Interviewer: How does a small protein hold on to a helical surface where greasy side chains lie among charges of both signs? That is the problem posed by this site on tubulin-specific chaperone A from Chlorellaceae.

The target sequence is: MSEADRKSLKVRTGMVRRLAKELSMYEQEVATEQAKVAGLKERGADKHDIKYAENILAESTAMLPDTRQRLEEALQELQGLVEEFSGSLAGSAELTQAEEQVAAVQPLFA

The starting design, a 64-residue minibinder, is: MSSEEQRQKEATIGRLEAGIRELRQQLAEAQAAPDAKSIPGRAYIRSLKDQIDALLLKKIRVAA

Folding the sequences together gives this model.
């Protein structure tokens, strides 16, 4: 029972950690592609090159709402488990790591 | 629990483990693919990881 609960916390903590990393990665890509488009326009690059870069930017930008939604859902699931197991798993490494992950991510949705 | 319940539990766990192995193989192939770092490639890899986690959670519940 408590081993299953600890394993569940570990899996759900990993899900939140991965999604938060992915969100940061897509945000960095959007910034990179924004700078690329701006640079191409400033240099007077071929219009087809500019359009290609703009399409990549749009594709990257479209990933943000989906990734934020998935992260918010994963965070809510993890918060539910932290609350549920706060008594029975008090002091466990798994609960501590879950609490730390919630604290790291929750401000993104405050 | 009865011997029959234990056999059913073990059969279910076996099915889940087989599914996890298949998804991990697909994940390894996706990570090695030329398009792994593209937007669609990364989205697919994320989906495989999510599916693996879902089966792991189900396996944990069944084994409990």
């Amino acid at each position: 029972m408590s081993e299953a609960d600890r394993k569940s916390l570990k899996v759900r903590t990993g899900m939140v950690r991965r999604l938060a990393k992915e969100l940061s990665m897509y945000e960095q890509e959007v910034a990179t592609e924004q700078a690329k488009v701006a640079g191409l326009k400033e240099r007077g690059a071929d219009k087809h090159d500019i359009k290609y870069a703009e399409n990549i930017l749009a594709e990257s930008t479209a990933m943000l709402p989906d990734t934020r939604q998935r992260l918010e859902e994963a965070l809510q699931e993890l918060q539910g488990l932290v609350e549920e197991f706060s008594g029975s798993l008090a002091g466990s490494a798994e609960l501590t790591q879950a609490e730390e992950q919630v604290a790291a991510v929750q401000p993104l949705f405050a | 629990m009865s011997s029959e319940e234990q056999r059913q539990k073990e059969a279910t766990i076996g099915r889940l483990e087989a599914g996890i192995r298949e998804l991990r193989q697909q994940l390894a192939e996706a990570q090695a693919a030329p398009d792994a770092k593209s937007i669609p490639g990364r989205a697919y890899i994320r989906s495989l990881k999510d599916q693996i986690d879902a089966l792991l959670l189900k396996k944990i519940r069944v084994a409990a």

Designer: It has to match each patch in turn, here using its second helix. Binder I39 rests against target E59, S60 and M63. Binder R42, R46, D50 and D53 form salt bridges with target E29, E22, R70 and R18, respectively. Farther along, binder L57 meets target V11 and R12, and I60 meets A4 and K7. All structures and changes in binding discussed here are computed predictions, with no measurement to confirm them.

Interviewer: Round one makes two replacements in the binder, R to K at position 46 and I to Y at position 60. How does it compare?

Designer: It ranks lower than the parent sequence, meaning the best design so far. K46 still touches target E22 and stays near the like charge of R70, but loses the salt bridge and the contact with L19. Y60 trades target A4 for V11 while keeping K7. Elsewhere, binder L56 gains V11 and I39 loses M63. Lysine may lack arginine's reach, though either replacement could be responsible.

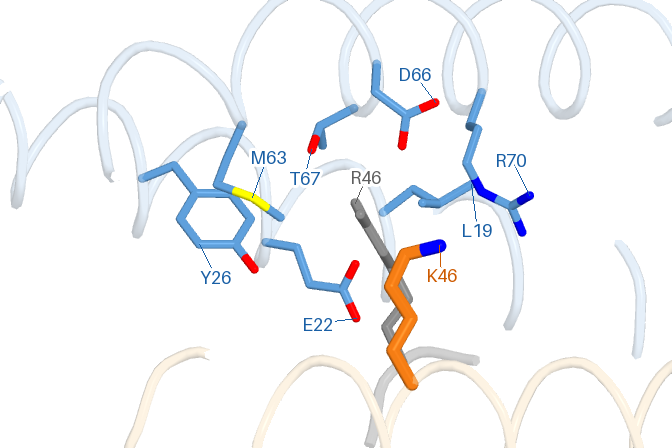
R to K at position 46 near target E22 and R70, with the old side chain gray, the new one orange and target residues blue. The close-ups each come from a single predicted structure, whose polar contacts are dashed; a bond that most other predictions lack is treated as absent in the text.

Interviewer: What about R to N at position 46 with L to Q at position 57?

Designer: That ranks lower, and the binder sits in a different pose. N46 lies against target H48 instead of L19 and E22, while Q57 only grazes target N55, away from V11 and R12. Removing a charge and a hydrophobic side chain together plausibly leaves too little to favor the original placement.

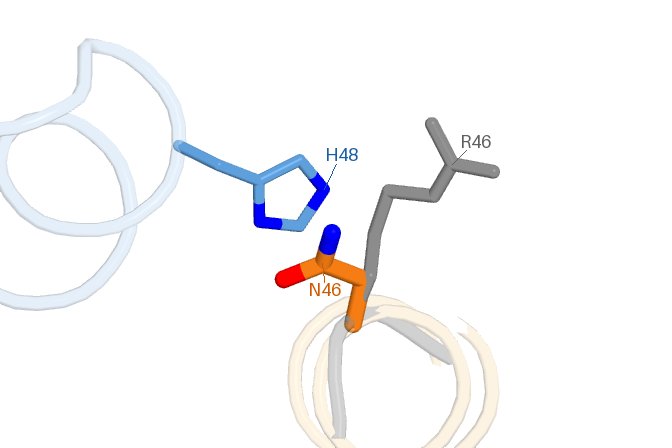
R to N at position 46 beside target H48, with the old binder laid onto the new pose.

Interviewer: Round three pairs I to M at position 60 with A to Y at position 64.

Designer: The pair ranks far lower, with no reliable placement on the target. In the parent sequence, I60 sits against target A4 and K7, and A64, in the terminal loop, just brushes A4. A flexible methionine or a bulky tyrosine may fit poorly there, but their effects cannot be separated.

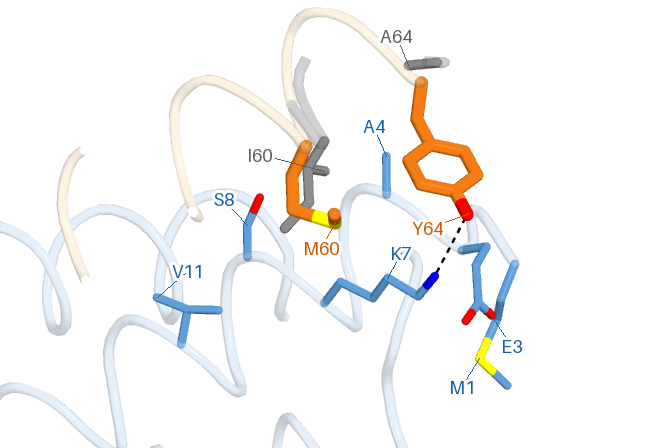
I to M at position 60 and A to Y at position 64, near target A4, K7 and V11.

Interviewer: And K to D at position 37 with K to F at position 49?

Designer: This ranks higher and becomes the parent sequence. Position 37, in a loop, has no lasting target contact either way. K49 hardly reaches target R18, whereas F49 lies against it. An aromatic ring can stack on arginine, and losing the lysine removes a nearby like charge, so F49 is a plausible contributor, although it is not tested alone. Binder L56 also gains target V11, while L57 loses R12.

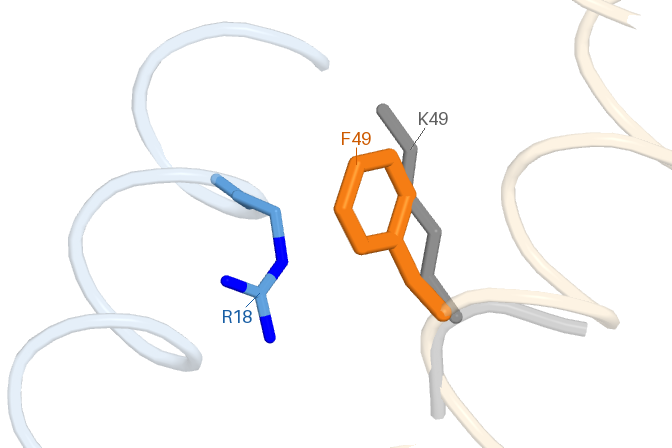
K to F at position 49 beside target R18.

Interviewer: Round five has G to A at position 14 and I to F at position 60.

Designer: It ranks far lower, and the complex is no longer predicted with confidence. G14, in the binder's first helix, has no stable target contact, while I60 meets target A4 and K7. Every variant changing I60 has dropped, which suggests a preference for compact, branched isoleucine. Each carries another replacement, however, and here alanine could disturb the binder's own packing.

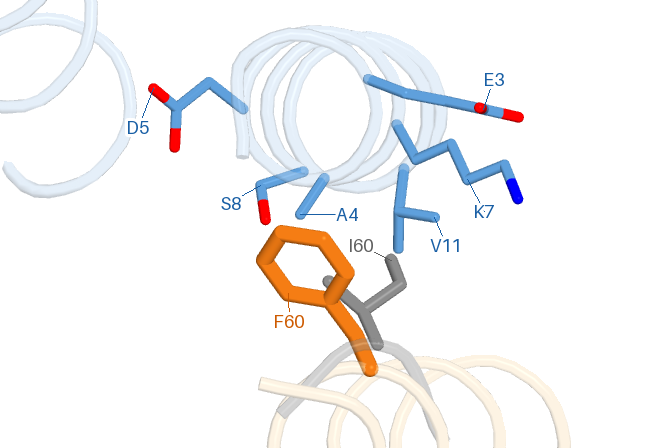
I to F at position 60 near target A4, K7 and V11, laid onto the earlier pose.

Interviewer: How about R to M at position 42 and L to F at position 56?

Designer: Far lower is where that ranks, without a dependable pose. In the parent sequence, R42 lies along target M25 and pairs with E29, and L56 touches target V11. Methionine keeps a long chain but cannot form the salt bridge, and phenylalanine may crowd the valine. Either could account for the drop.

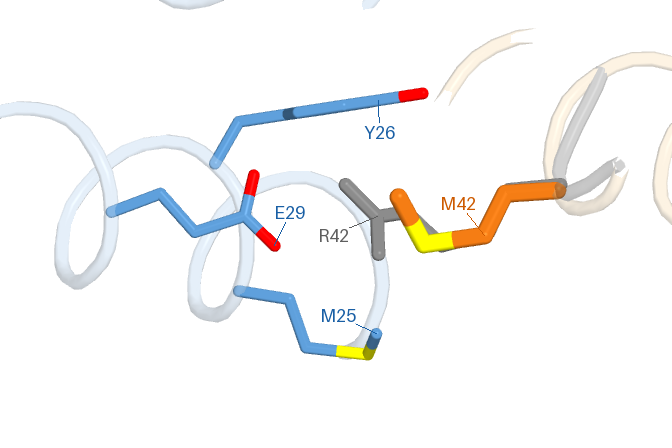
R to M at position 42 near target M25, Y26 and E29, laid onto the earlier pose.

Interviewer: Round seven is a single replacement, D to Q at position 53.

Designer: The variant ranks far lower and yields no trustworthy pose. D53 touches target V11 and M15 and forms a salt bridge with R18. Glutamine is longer and can still make hydrogen bonds, but it is neutral. The likely lesson is that R18 needs a negative partner here.

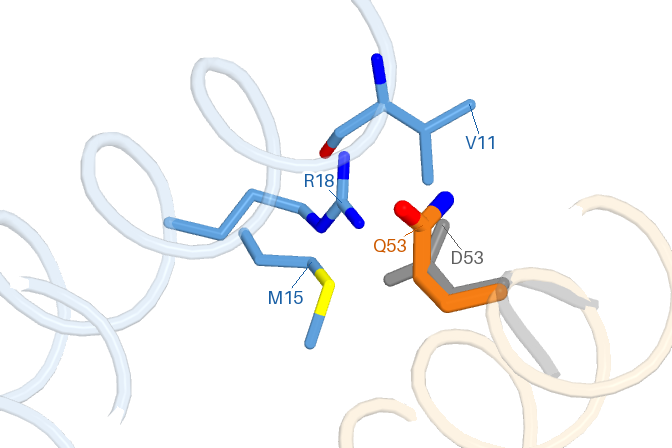
D to Q at position 53 near target V11, M15 and R18, laid onto the earlier pose.

Interviewer: What happens with I to N at position 39?

Designer: On its own, it ranks far lower. I39 rests against target E59 in the parent sequence, while N39 leaves that residue and only skims Y26 and E29. Isoleucine's branched hydrocarbon can nestle against the carbon portion of a glutamate, and a polar amide is probably a poor substitute.

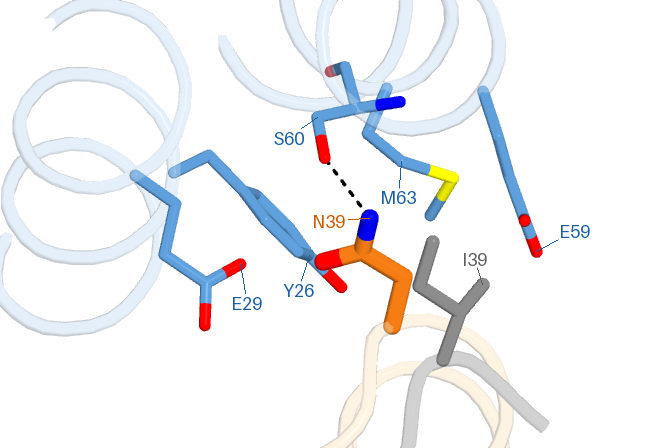
I to N at position 39 among target Y26, E29, E59, S60 and M63.

Interviewer: Round nine changes D to T at position 35.

Designer: That ranks higher, so T35 is carried into the parent sequence. Neither side chain at this loop position keeps in touch with the target, and the contacts do not explain the gain.

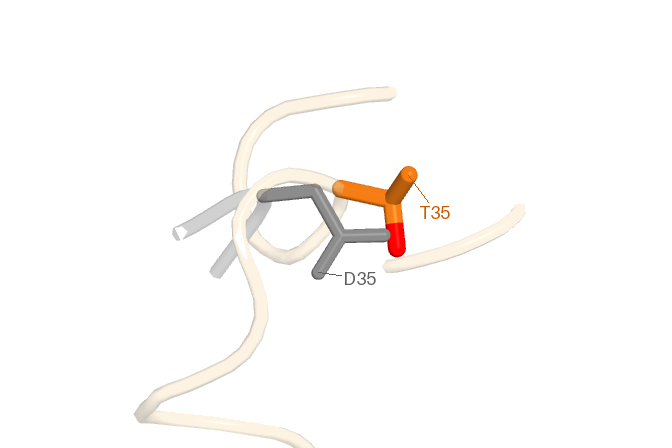
D to T at position 35, with no target residue close enough to draw.

Interviewer: Then I to T at position 39 together with D to E at position 53?

Designer: It ranks about level, and the parent sequence stays. I39 meets target E59 and M63, but T39 merely brushes E59. E53 gives up target V11 while keeping M15 and the salt bridge to R18. Binder D50 also pairs with R18, R46 comes near that like charge, and L57 regains R12. Compared with glutamine, glutamate supports the idea that charge matters at 53. Threonine may be tolerated because it branches like isoleucine, or gains and losses may cancel.

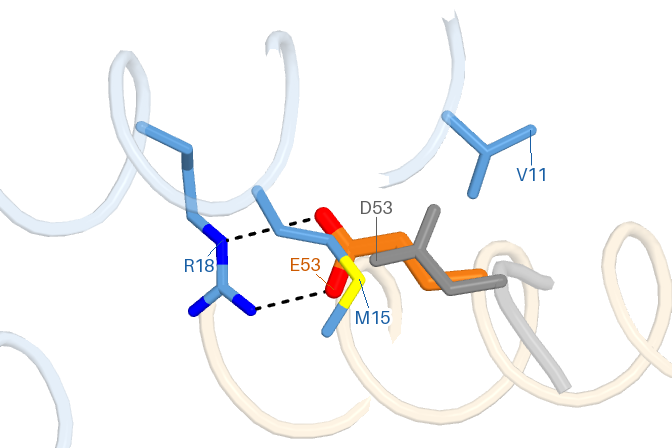
D to E at position 53 near target V11, M15 and R18.

Interviewer: Round eleven combines G to A at position 19 and Q to E at position 31.

Designer: The ranking is essentially unchanged, and neither is kept. Both positions are in the binder's first helix, without a persistent target contact before or after. Alanine generally suits helices better than glycine, but no benefit shows in this pair.

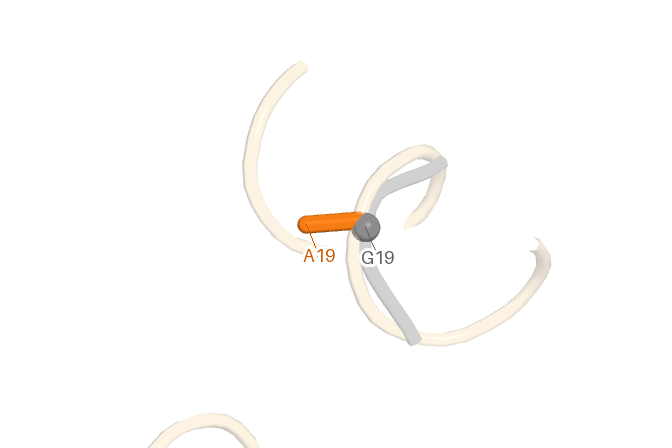
G to A at position 19, with no target residue near enough to show.

Interviewer: What does L to V at position 57 do?

Designer: It ranks far lower. L57 is seated against target V11, whereas V57 makes only glancing contact with V11 and R12. Valine is hydrophobic too, but it is shorter and less comfortable in a helix, so reach probably matters as well as greasiness.

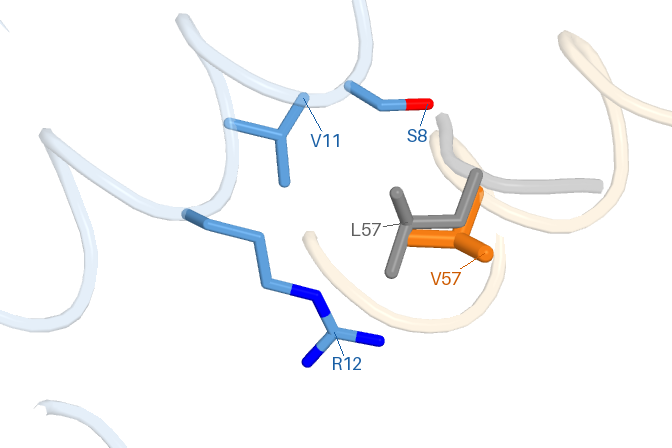
L to V at position 57 near target S8, V11 and R12.

Interviewer: Round thirteen brings R to E at position 42 and F to D at position 49.

Designer: Together they rank far lower, leaving the pose uncertain. In the parent sequence, R42 lies on target M25 and Y26 and pairs with E29, while F49 covers target R18. Glutamate at 42 would be expected to repel E29. Aspartate at 49 could in principle pair with R18, but it gives up the ring and does not rescue this combination.

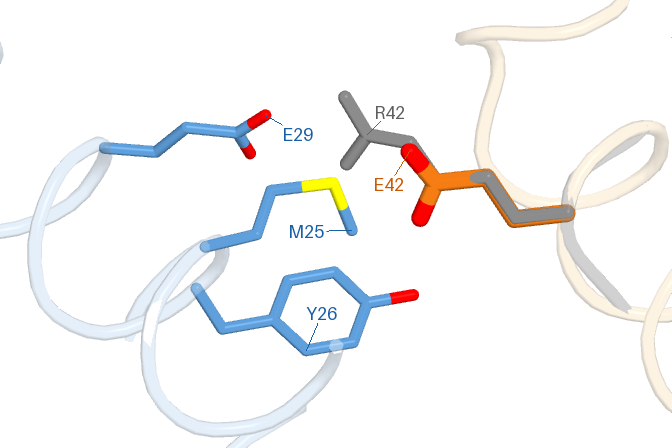
R to E at position 42 near target M25, Y26 and E29, laid onto the earlier pose.

Interviewer: And S to T at position 38 with A to L at position 43?

Designer: This one ranks higher, and both enter the parent sequence. Loop position 38 has no regular target contact with either residue. A43 has none either, but L43 reaches target M63, which binder I39 also touches. Leucine against methionine extends a hydrophobic patch, a reasonable explanation, although T38 may contribute.

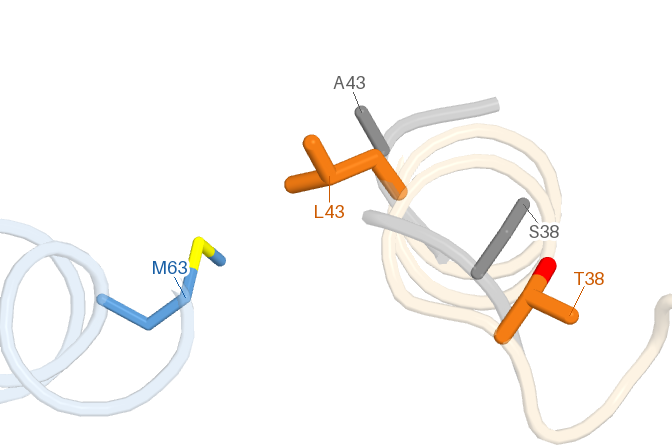
A to L at position 43 and S to T at position 38, with target M63.

Interviewer: Round fifteen applies L to V at position 57 to this parent sequence.

Designer: It ranks lower, though less severely than before. Again, leucine's contact with target V11 gives way to a light touch on V11 and R12. The same result in both backgrounds strengthens the case for leucine's length.

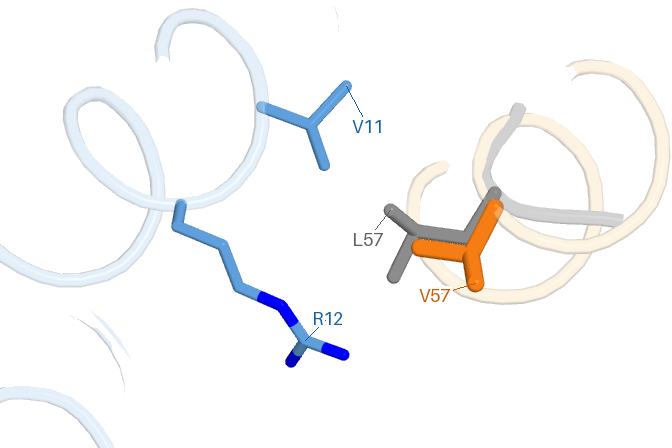
L to V at position 57 beside target V11 and R12.

Interviewer: How do R to S at position 42 and D to P at position 50 fare?

Designer: They rank far lower, and the pose shifts. S42 loses target M25, Y26 and the salt bridge with E29, and P50 loses the salt bridge with R70. Binder R46 abandons target E22 and D66 to lie against and hydrogen-bond with Y26, while I39 loses M63. Proline also tends to distort helices, so both lost charges and backbone strain could be involved.

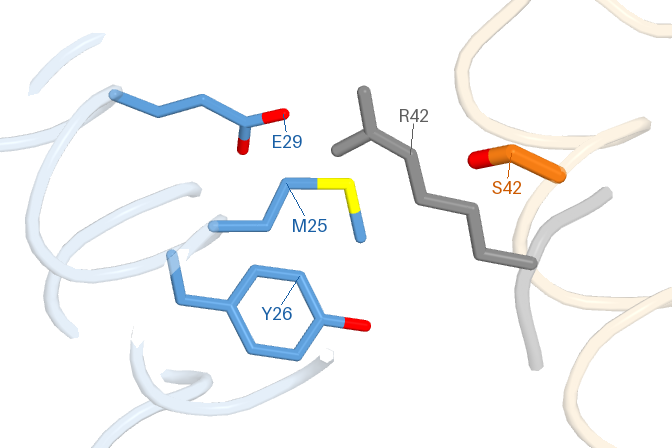
R to S at position 42 near target M25, Y26 and E29.

Interviewer: Round seventeen has R to E at position 46 and L to A at position 57.

Designer: That ranks far lower, with no convincing pose. In the parent sequence, R46 forms salt bridges with target E22 and D66, hydrogen-bonds to T67 and lies against R70 despite their like charges. Glutamate might suit R70, but would face those acidic residues. Alanine at 57 probably falls short of target V11, as valine nearly does, so both may hurt.

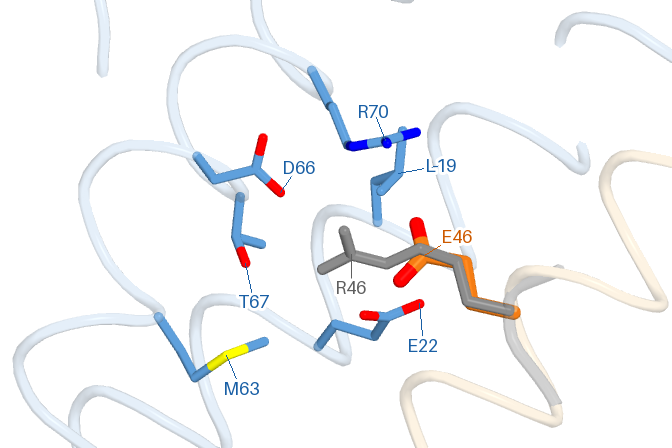
R to E at position 46 near target E22, D66, T67 and R70, laid onto the earlier pose.

Interviewer: Which design comes out best overall?

Designer: The one from round fourteen, carrying T35, D37, T38, L43 and F49. It ranks far higher than the start, and its interface is predicted with confidence.

Its sequence is: MSSEEQRQKEATIGRLEAGIRELRQQLAEAQAAPTADTIPGRLYIRSLFDQIDALLLKKIRVAA

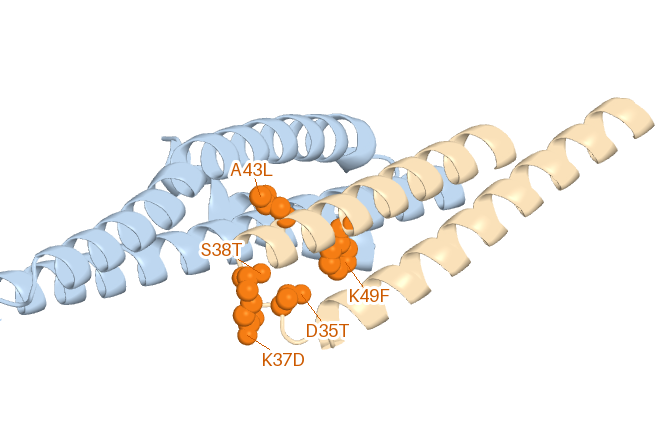
The whole final complex, with the target pale blue, the binder pale orange and side chains that differ from the start as orange spheres.

Interviewer: So what does this target want from a binder?

Designer: The predictions favor a helix with matched charges in the middle and hydrophobic residues toward both ends. Binder arginines at 42 and 46 serve target E29, E22 and D66, while acids at 50 and 53 serve R70 and R18. Binder I39 and L43 cover target M63, F49 lies on R18, L56 and L57 meet V11, and I60 meets A4 and K7.

Single replacements give the clearest warnings: avoid asparagine at 39, neutral glutamine at 53 and the shorter valine at 57. Paired replacements argue, less directly, against losing either arginine, putting proline at 50, or placing aromatic rings at 56 or 60. The predictions also favor threonine at loop position 35, for reasons the interface does not reveal.